Interviewer: The target is a type II toxin-antitoxin system RelE/ParE family toxin from Chloroflexota, and the binder is a nanobody.
Target sequence: MAYRVELLRTAAKELERLPTEAKQAVRRAIAALADDPRPRGSRKLAGGHDYYRIRIGDDRVLYEVRARQVLVLLIAVGHRRDIYR
Starting nanobody sequence: QVQLQESGGGLVQAGGSLRLSCAASGTFSYILAMGWYRQAPGKEREFVATITDDGDTDYADSVKGRFTISRDNAKNTVYLQMNSLKPEDTAVYYCAVAPLLRGRTVGPSSYWGQGTQVTVSS

Predicted structure:
């Protein structure tokens, strides 16, 4: 089952700010979520909602899986030092 | 809303140790990161240490090797073990968190505690 992948406006801006090589790697990982929203290395965040994080080198992608809508929604993208500051 | 309760500050002689604690409570889905900042008199607030929910840590160069950050995810509590304290560490120490709120992305660390005074005498 293929998921639709959408980005919050803020996450899209964060993605565009990444250096070229990192941006390409993150784009590939995001596209892959359509076919597998829980890839190897993903971590479900506690708290009762379907929030997940993946690591791509020093970068992090935070997303929500909305199974009823068959949707992956990207919430945040950024370097590990910056994304939670 | 997120509430932060710091404790553990006090007066200590140079070379001594203190352990700070901060518990987070309130209306949040998850705490992605917790950390400590400090502000000395007449200076701007500066970064001290941060820890993510998956244990990734970062420290200011001035405290590296002397301070250790840790967290208890079940209690939403962060700790700062401060060893080999110097008079330069004298400051008000603030707990900060990066929550994941319902309907909201990861925001800046805009949730700060009241602060706890740490005074290191020479």
Structures and binding effects alike are read here from computer models, as predictions and not measurements. Counting straight along each chain, the first step is Y30W, in the nanobody's CDR1. What does the old residue touch, and what follows?

Designer: Tyr30 lies against the target's Leu45 and Ala46, in a loop. Y30W is a poorer predicted binder, so the starting design remains the parent, the best design so far. The model finds no reliable placement for Trp30, so there are no new contacts to read. Perhaps the larger ring system fits this spot less well.

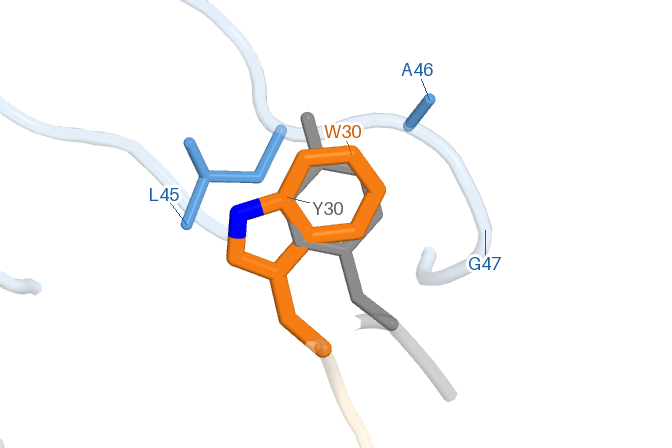
Y30W close-up, with the old side chain in gray, the new one in orange and the target's Leu45, Ala46 and Gly47 in blue. Only one of the repeated predictions is pictured each time, with dashes for its possible hydrogen bonds; only those that persist from model to model count as bonds in the text.

Interviewer: The next step goes the other way in size at the same position: Y30G. What happens?

Designer: The parent still has Tyr30 against Leu45 and Ala46. With glycine, computed binding goes down, and the parent is kept. The modelled pose is again too uncertain to give contacts, but glycine has no side chain with which to cover those two apolar residues, which probably matters.

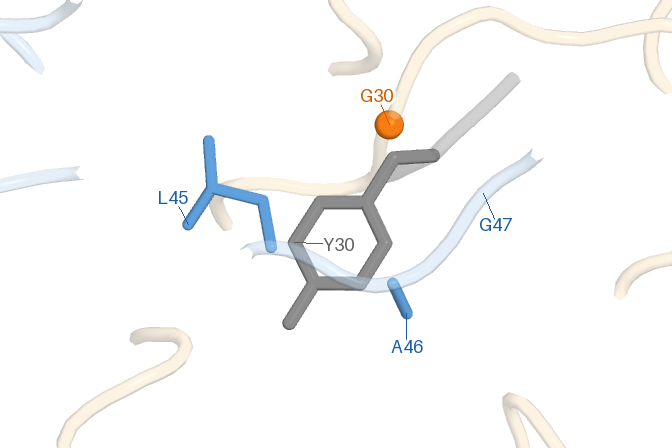
Y30G beside the target's Leu45, Ala46 and Gly47.

Interviewer: Now to CDR2, with D54W. What is the aspartate doing?

Designer: Asp54 forms salt bridges with the target's Arg53 and Arg55, on its strands, and also rests against Arg53. The replacement is expected to reduce affinity greatly, and the parent stands. No trustworthy pose emerges for Trp54. The likely reason is charge: tryptophan cannot form a salt bridge with either arginine.

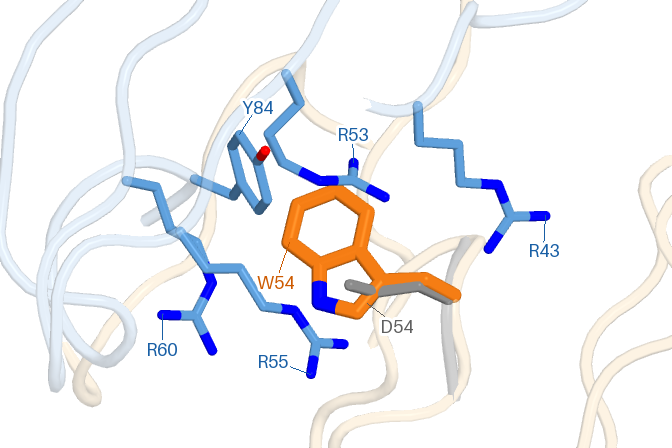
D54W, laid onto the earlier design's pose, near the target's Arg53, Arg55 and Arg60.

Interviewer: Back in CDR1, the step is S29D. Does the serine contribute much?

Designer: Very little; Ser29 only grazes Ala46, Gly47, His49 and Tyr51 of the target. S29D is a better predicted binder, and it becomes the new parent. Asp29 now hydrogen-bonds to His49 and Tyr51 and sits against both. A longer, charged side chain probably gives these polar partners something to hold that serine did not.

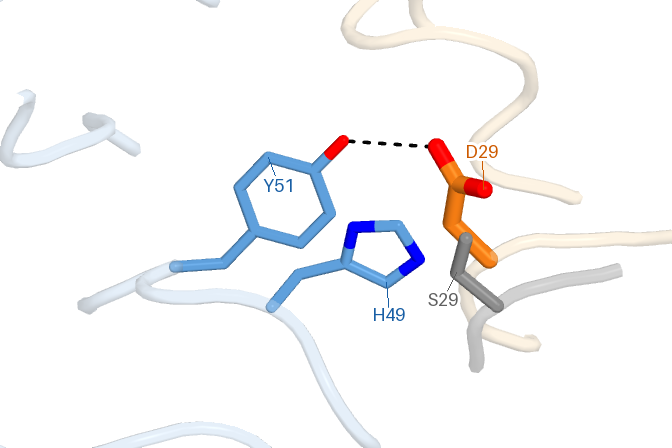
S29D facing the target's His49 and Tyr51.

Interviewer: Still in CDR1, L32D is next. What surrounds Leu32 in this parent?

Designer: Leu32 contacts the target's Leu62 and Tyr84. Computed binding goes down sharply with L32D, which is not carried forward. The model cannot place Asp32 with confidence. A charged group is a likely mismatch for a spot lined by a leucine and an aromatic ring.

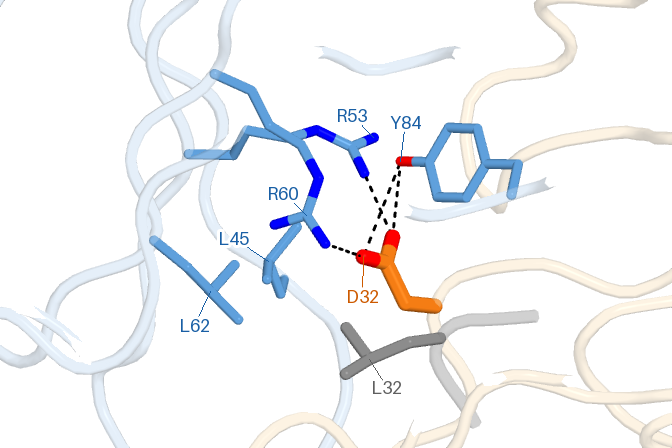
L32D near the target's Leu62 and Tyr84.

Interviewer: The next replacement keeps the charge but lengthens the side chain: D53E, in CDR2. How does it do?

Designer: Asp53 makes a salt bridge with the target's Arg53; the shared number is a coincidence. D53E is a far poorer predicted binder, so the parent keeps its aspartate. Glu53 gets no dependable pose. Since the charge is unchanged, the extra length is the likelier problem.

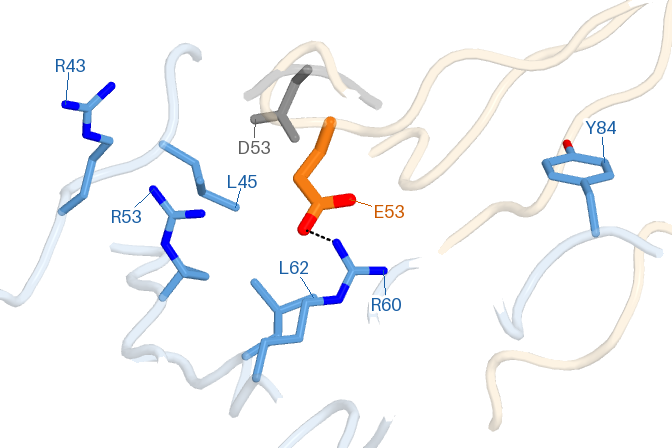
D53E near the target's Arg53 and its neighbors Leu45 and Arg60.

Interviewer: Next door is T52L, which trades a small polar residue for a larger apolar one. What does Thr52 touch?

Designer: It touches Tyr84, in a loop of the target. T52L is expected to enhance affinity and is carried forward as the new parent. Leu52 is modelled against Arg80, while elsewhere Asp54 gains a salt bridge with Arg60 and Asp56 settles against Arg80. Leucine's larger apolar surface may suit this spot, though the neighboring changes could contribute too.

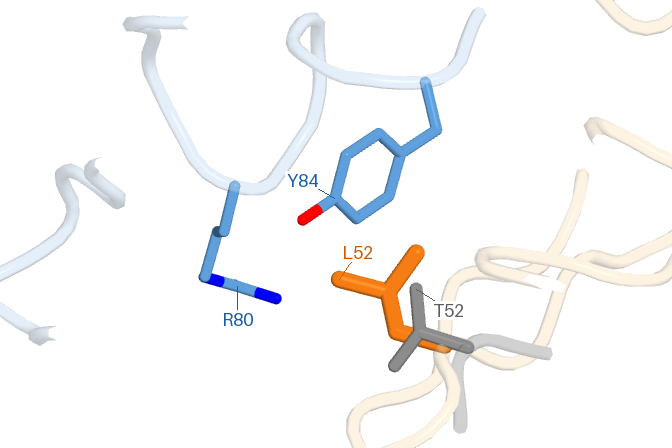
T52L beside the target's Arg80 and Tyr84.

Interviewer: Position 54 returns with D54S. What are its contacts in the new parent?

Designer: Asp54 now has salt bridges with Arg55 and Arg60, and lies against Arg55. For D54S, computed binding goes down by a large margin, and the parent is unchanged. There is no reliable pose for Ser54. Serine is small and polar but uncharged, so the loss of those salt bridges is a reasonable explanation.

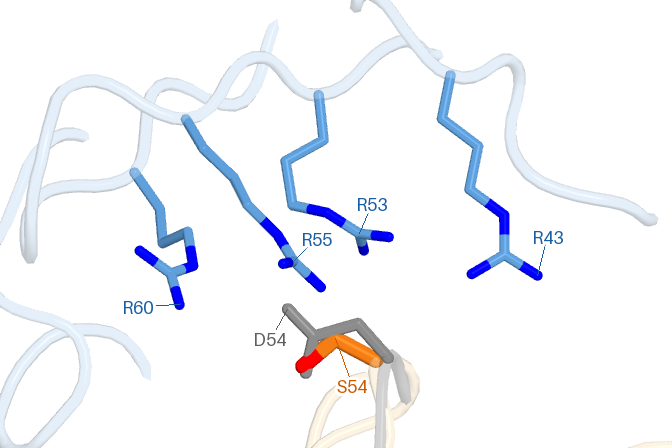
D54S, laid onto the earlier design's pose, near the target's Arg53, Arg55 and Arg60.

Interviewer: Now CDR3, with R104I. Where does this arginine sit?

Designer: Arg104 lies along Leu8, in a target loop. The isoleucine version is a poorer predicted binder, and Arg104 stays in the parent. Ile104 makes no lasting contact with the target. Although isoleucine is apolar like Leu8, it is shorter than arginine and may not reach as well.

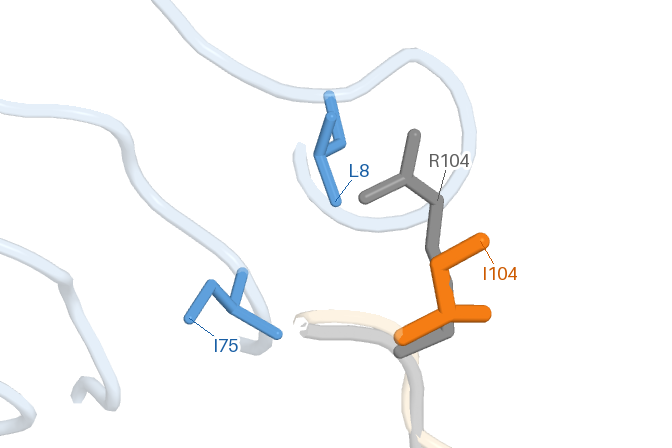
R104I near the target's Leu8 and Ile75.

Interviewer: Position 30 again, this time with a negative charge: Y30E. What changes?

Designer: In the parent, Tyr30 still covers Leu45 and Ala46. Y30E is expected to reduce affinity heavily, and the tyrosine is retained. Yet Glu30 keeps both contacts and adds a hydrogen bond to the backbone of Ala46. Asp58 also gains contact with Arg81, while Asp56 loses its packing on Arg80. These contacts don't account for so large a drop; a charge beside apolar residues may be part of it.

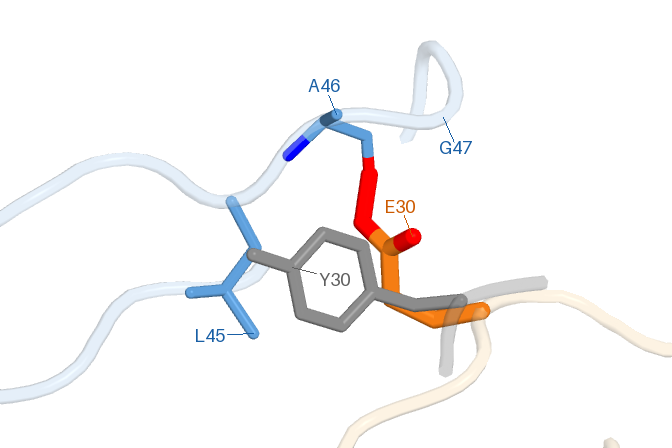
Y30E near the target's Leu45, Ala46 and Gly47.

Interviewer: D58Q, at the far end of CDR2, removes a charge. What does Asp58 hold?

Designer: It has salt bridges with Arg81 and Arg85 of the target. Here computed binding is about the same, and the parent is left as it is. Gln58 still lies against Arg81, but contacts made by Ala98 and Ala33 with Tyr84, and by Pro108 with Arg85, disappear. On this evidence, the negative charge at 58 looks dispensable, even with arginines nearby.

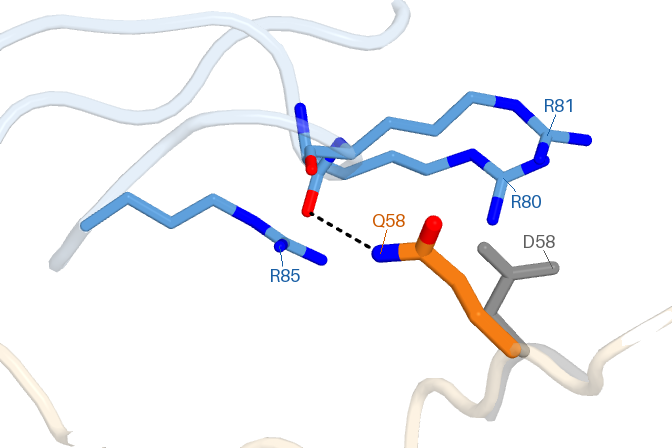
D58Q near the target's Arg80, Arg81 and Arg85.

Interviewer: D53Y puts an aromatic ring where Asp53 pairs with the target's Arg53. What is the result?

Designer: D53Y is a much poorer predicted binder and is set aside. The whole pose shifts: Tyr53 reaches Leu45, Arg53, Leu62 and Tyr84, and Tyr30 and Asp54 pick up new contacts, but Asp29 loses its hydrogen bond to Tyr51 and its packing on His49 and Tyr51. More contacts at 53 don't make up for the missing salt bridge and the disturbed surroundings, it seems.

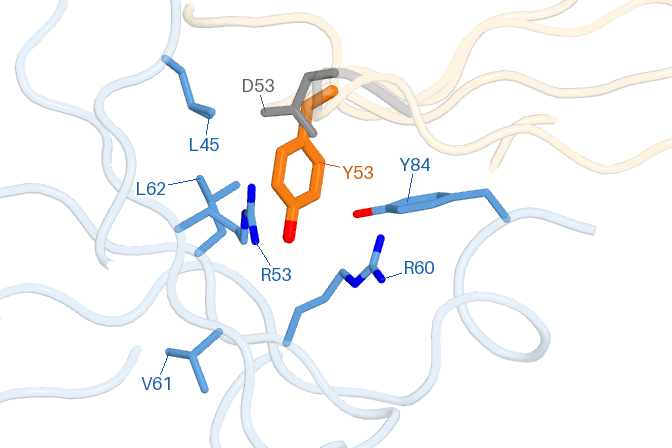
D53Y, with the old binder laid onto the new pose, near the target's Leu45, Arg53, Leu62 and Tyr84.

Interviewer: D54W comes round again, now in a parent carrying S29D and T52L. Does the new background matter?

Designer: Asp54 still bridges to Arg55 and Arg60 there. The replacement is again expected to reduce affinity by a wide margin, so the parent holds. This time a pose can be read, and it has moved: Trp54 lies against Leu45, Arg53 and Arg60. Broad aromatic contact probably cannot stand in for the lost negative charge.

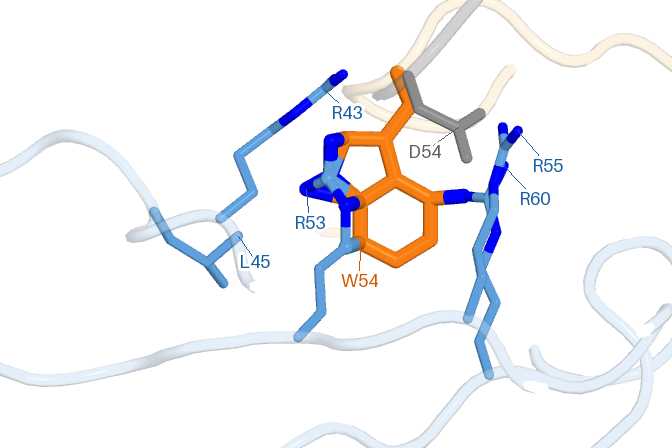
D54W near the target's Leu45, Arg53, Arg55 and Arg60.

Interviewer: In CDR3, T105V swaps a hydroxyl for a methyl group. What does Thr105 do beforehand?

Designer: It makes only glancing contact with the target's Leu62, Ile75 and Ala76. With valine, computed binding goes up, and T105V joins the parent. Val105 now sits against Tyr84. An apolar side chain of similar size probably suits these mostly apolar surroundings better.

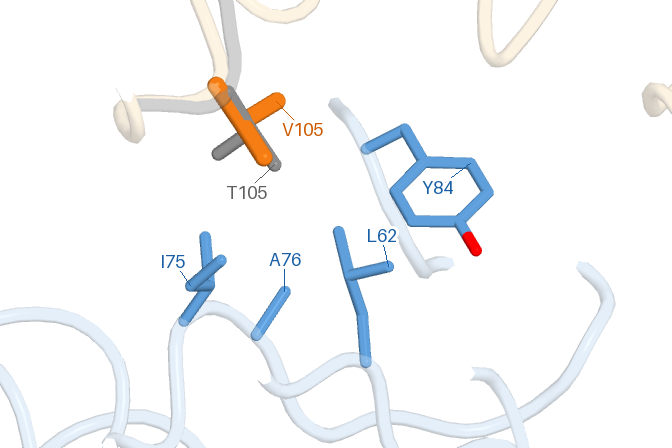
T105V near the target's Leu62, Ile75, Ala76 and Tyr84.

Interviewer: The leucine at 52 is tested next, with L52F. What does it touch by now?

Designer: Leu52 touches both Arg80 and Tyr84. L52F is a far poorer predicted binder, and leucine remains in the parent. Phe52 keeps both contacts and Phe47 gains one with Arg85, but Val105 loses its contact with Tyr84. The bulkier ring may crowd its surroundings, though the contacts only hint at this.

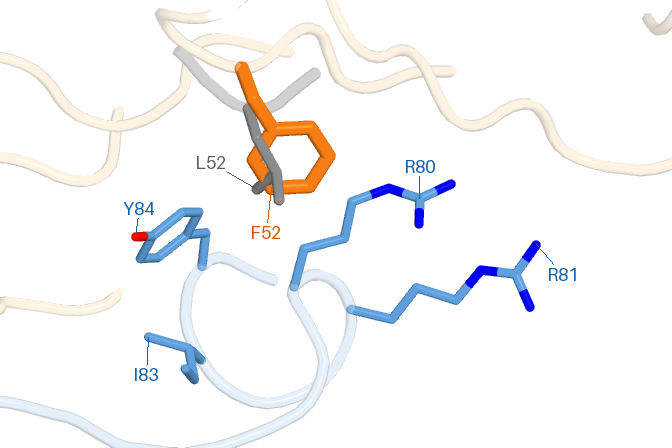
L52F near the target's Arg80, Ile83 and Tyr84.

Interviewer: D53F is another aromatic replacement for the aspartate that bridges to Arg53. Any different?

Designer: Computed binding again goes down strongly, and Asp53 is kept. Phe53 has no pose worth reading. Phenylalanine has no charge to offer the target's arginine, which is the simplest explanation.

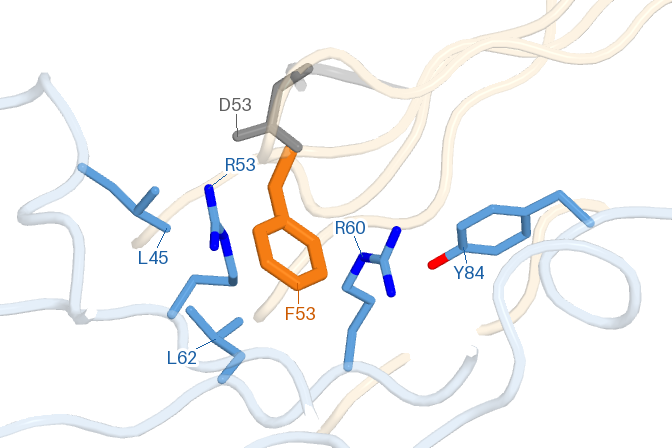
D53F near the target's Leu45, Arg53, Leu62 and Tyr84.

Interviewer: L32N replaces the CDR1 leucine with something polar but uncharged. How does that compare with the parent?

Designer: Leu32 is still against Leu62 and Tyr84. L32N is expected to reduce affinity severely, and it goes no further. The model gives no firm position for Asn32. Asparagine is neutral, so polarity itself seems unwelcome here, not just charge.

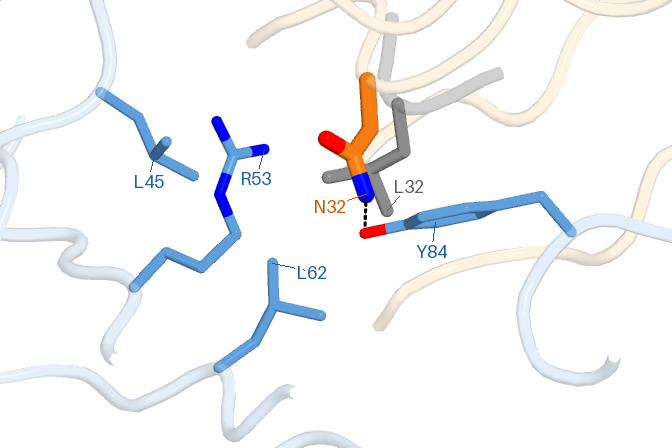
L32N near the target's Leu62 and Tyr84.

Interviewer: V105A trims the new valine, which contacts Tyr84. What does the smaller side chain do?

Designer: V105A is a poorer predicted binder, and the parent retains valine. Ala105 leaves Tyr84 and only skims Leu62, Ile75 and Ala76. Alanine is apolar too, so valine's extra size is probably what counts.

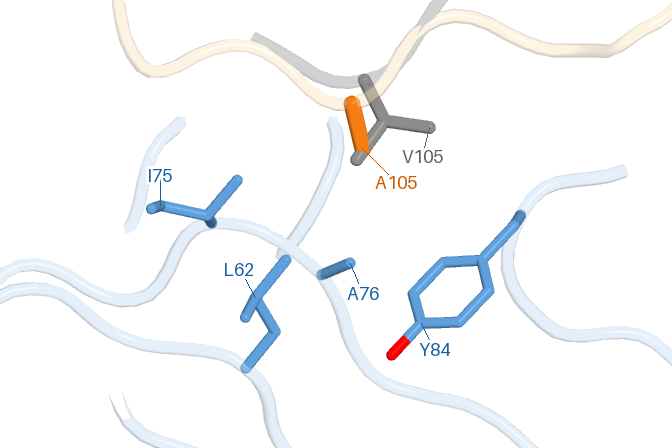
V105A near the target's Leu62, Ile75, Ala76 and Tyr84.

Interviewer: D53N keeps nearly the same shape but removes the charge that pairs with Arg53. Is shape enough?

Designer: Apparently not: D53N is a drastically poorer predicted binder, and the parent stands. Asn53 has no dependable pose. With size almost unchanged, the missing negative charge is the likely cause.

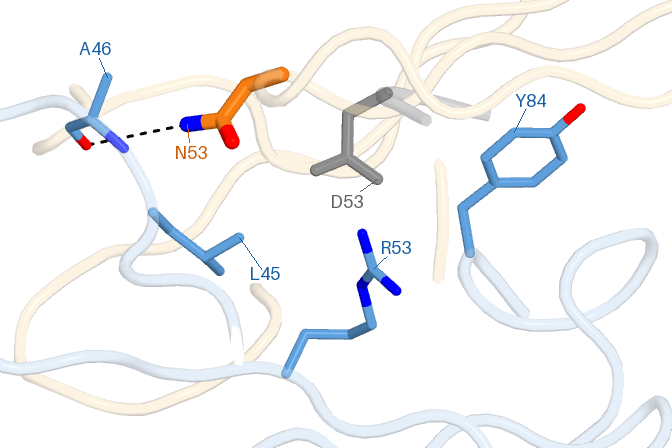
D53N near the target's Arg53, Leu45 and Tyr84.

Interviewer: That was the last step. Which design is best overall?

Designer: The parent carrying S29D/T52L/T105V, a far better predicted binder than the starting design.
Final nanobody sequence: QVQLQESGGGLVQAGGSLRLSCAASGTFDYILAMGWYRQAPGKEREFVATILDDGDTDYADSVKGRFTISRDNAKNTVYLQMNSLKPEDTAVYYCAVAPLLRGRVVGPSSYWGQGTQVTVSS

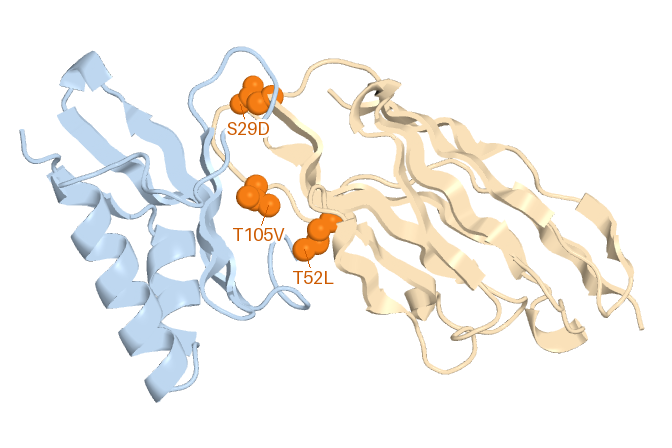
The whole final complex, with the target in pale blue, the binder in pale orange and the side chains that differ from the start as orange spheres.

Interviewer: What does this target want from a binder?

Designer: The predictions favor negative charge in CDR2 facing the target's arginines. Position 53 needs aspartate specifically: glutamate, asparagine, tyrosine and phenylalanine all fall far behind. Position 54 also favors aspartate over serine or tryptophan, though glutamate there is untested. The charge at 58 seems optional.

Around Leu62 and Tyr84, the predictions favor apolar side chains of the right size: leucine at 32, not aspartate or asparagine; leucine at 52, ahead of threonine and phenylalanine; valine at 105, ahead of threonine and alanine. Tyrosine at 30 suits Leu45 and Ala46 better than tryptophan, glycine or glutamate. Aspartate at 29 serves His49 and Tyr51, and arginine at 104 is preferred to isoleucine beside Leu8.

What to avoid is losing the aspartates at 53 and 54, putting polar groups at 32, or adding bulk at 52. Nor should contacts be trusted alone: Y30E and L52F keep theirs, yet both are predicted to bind much less well.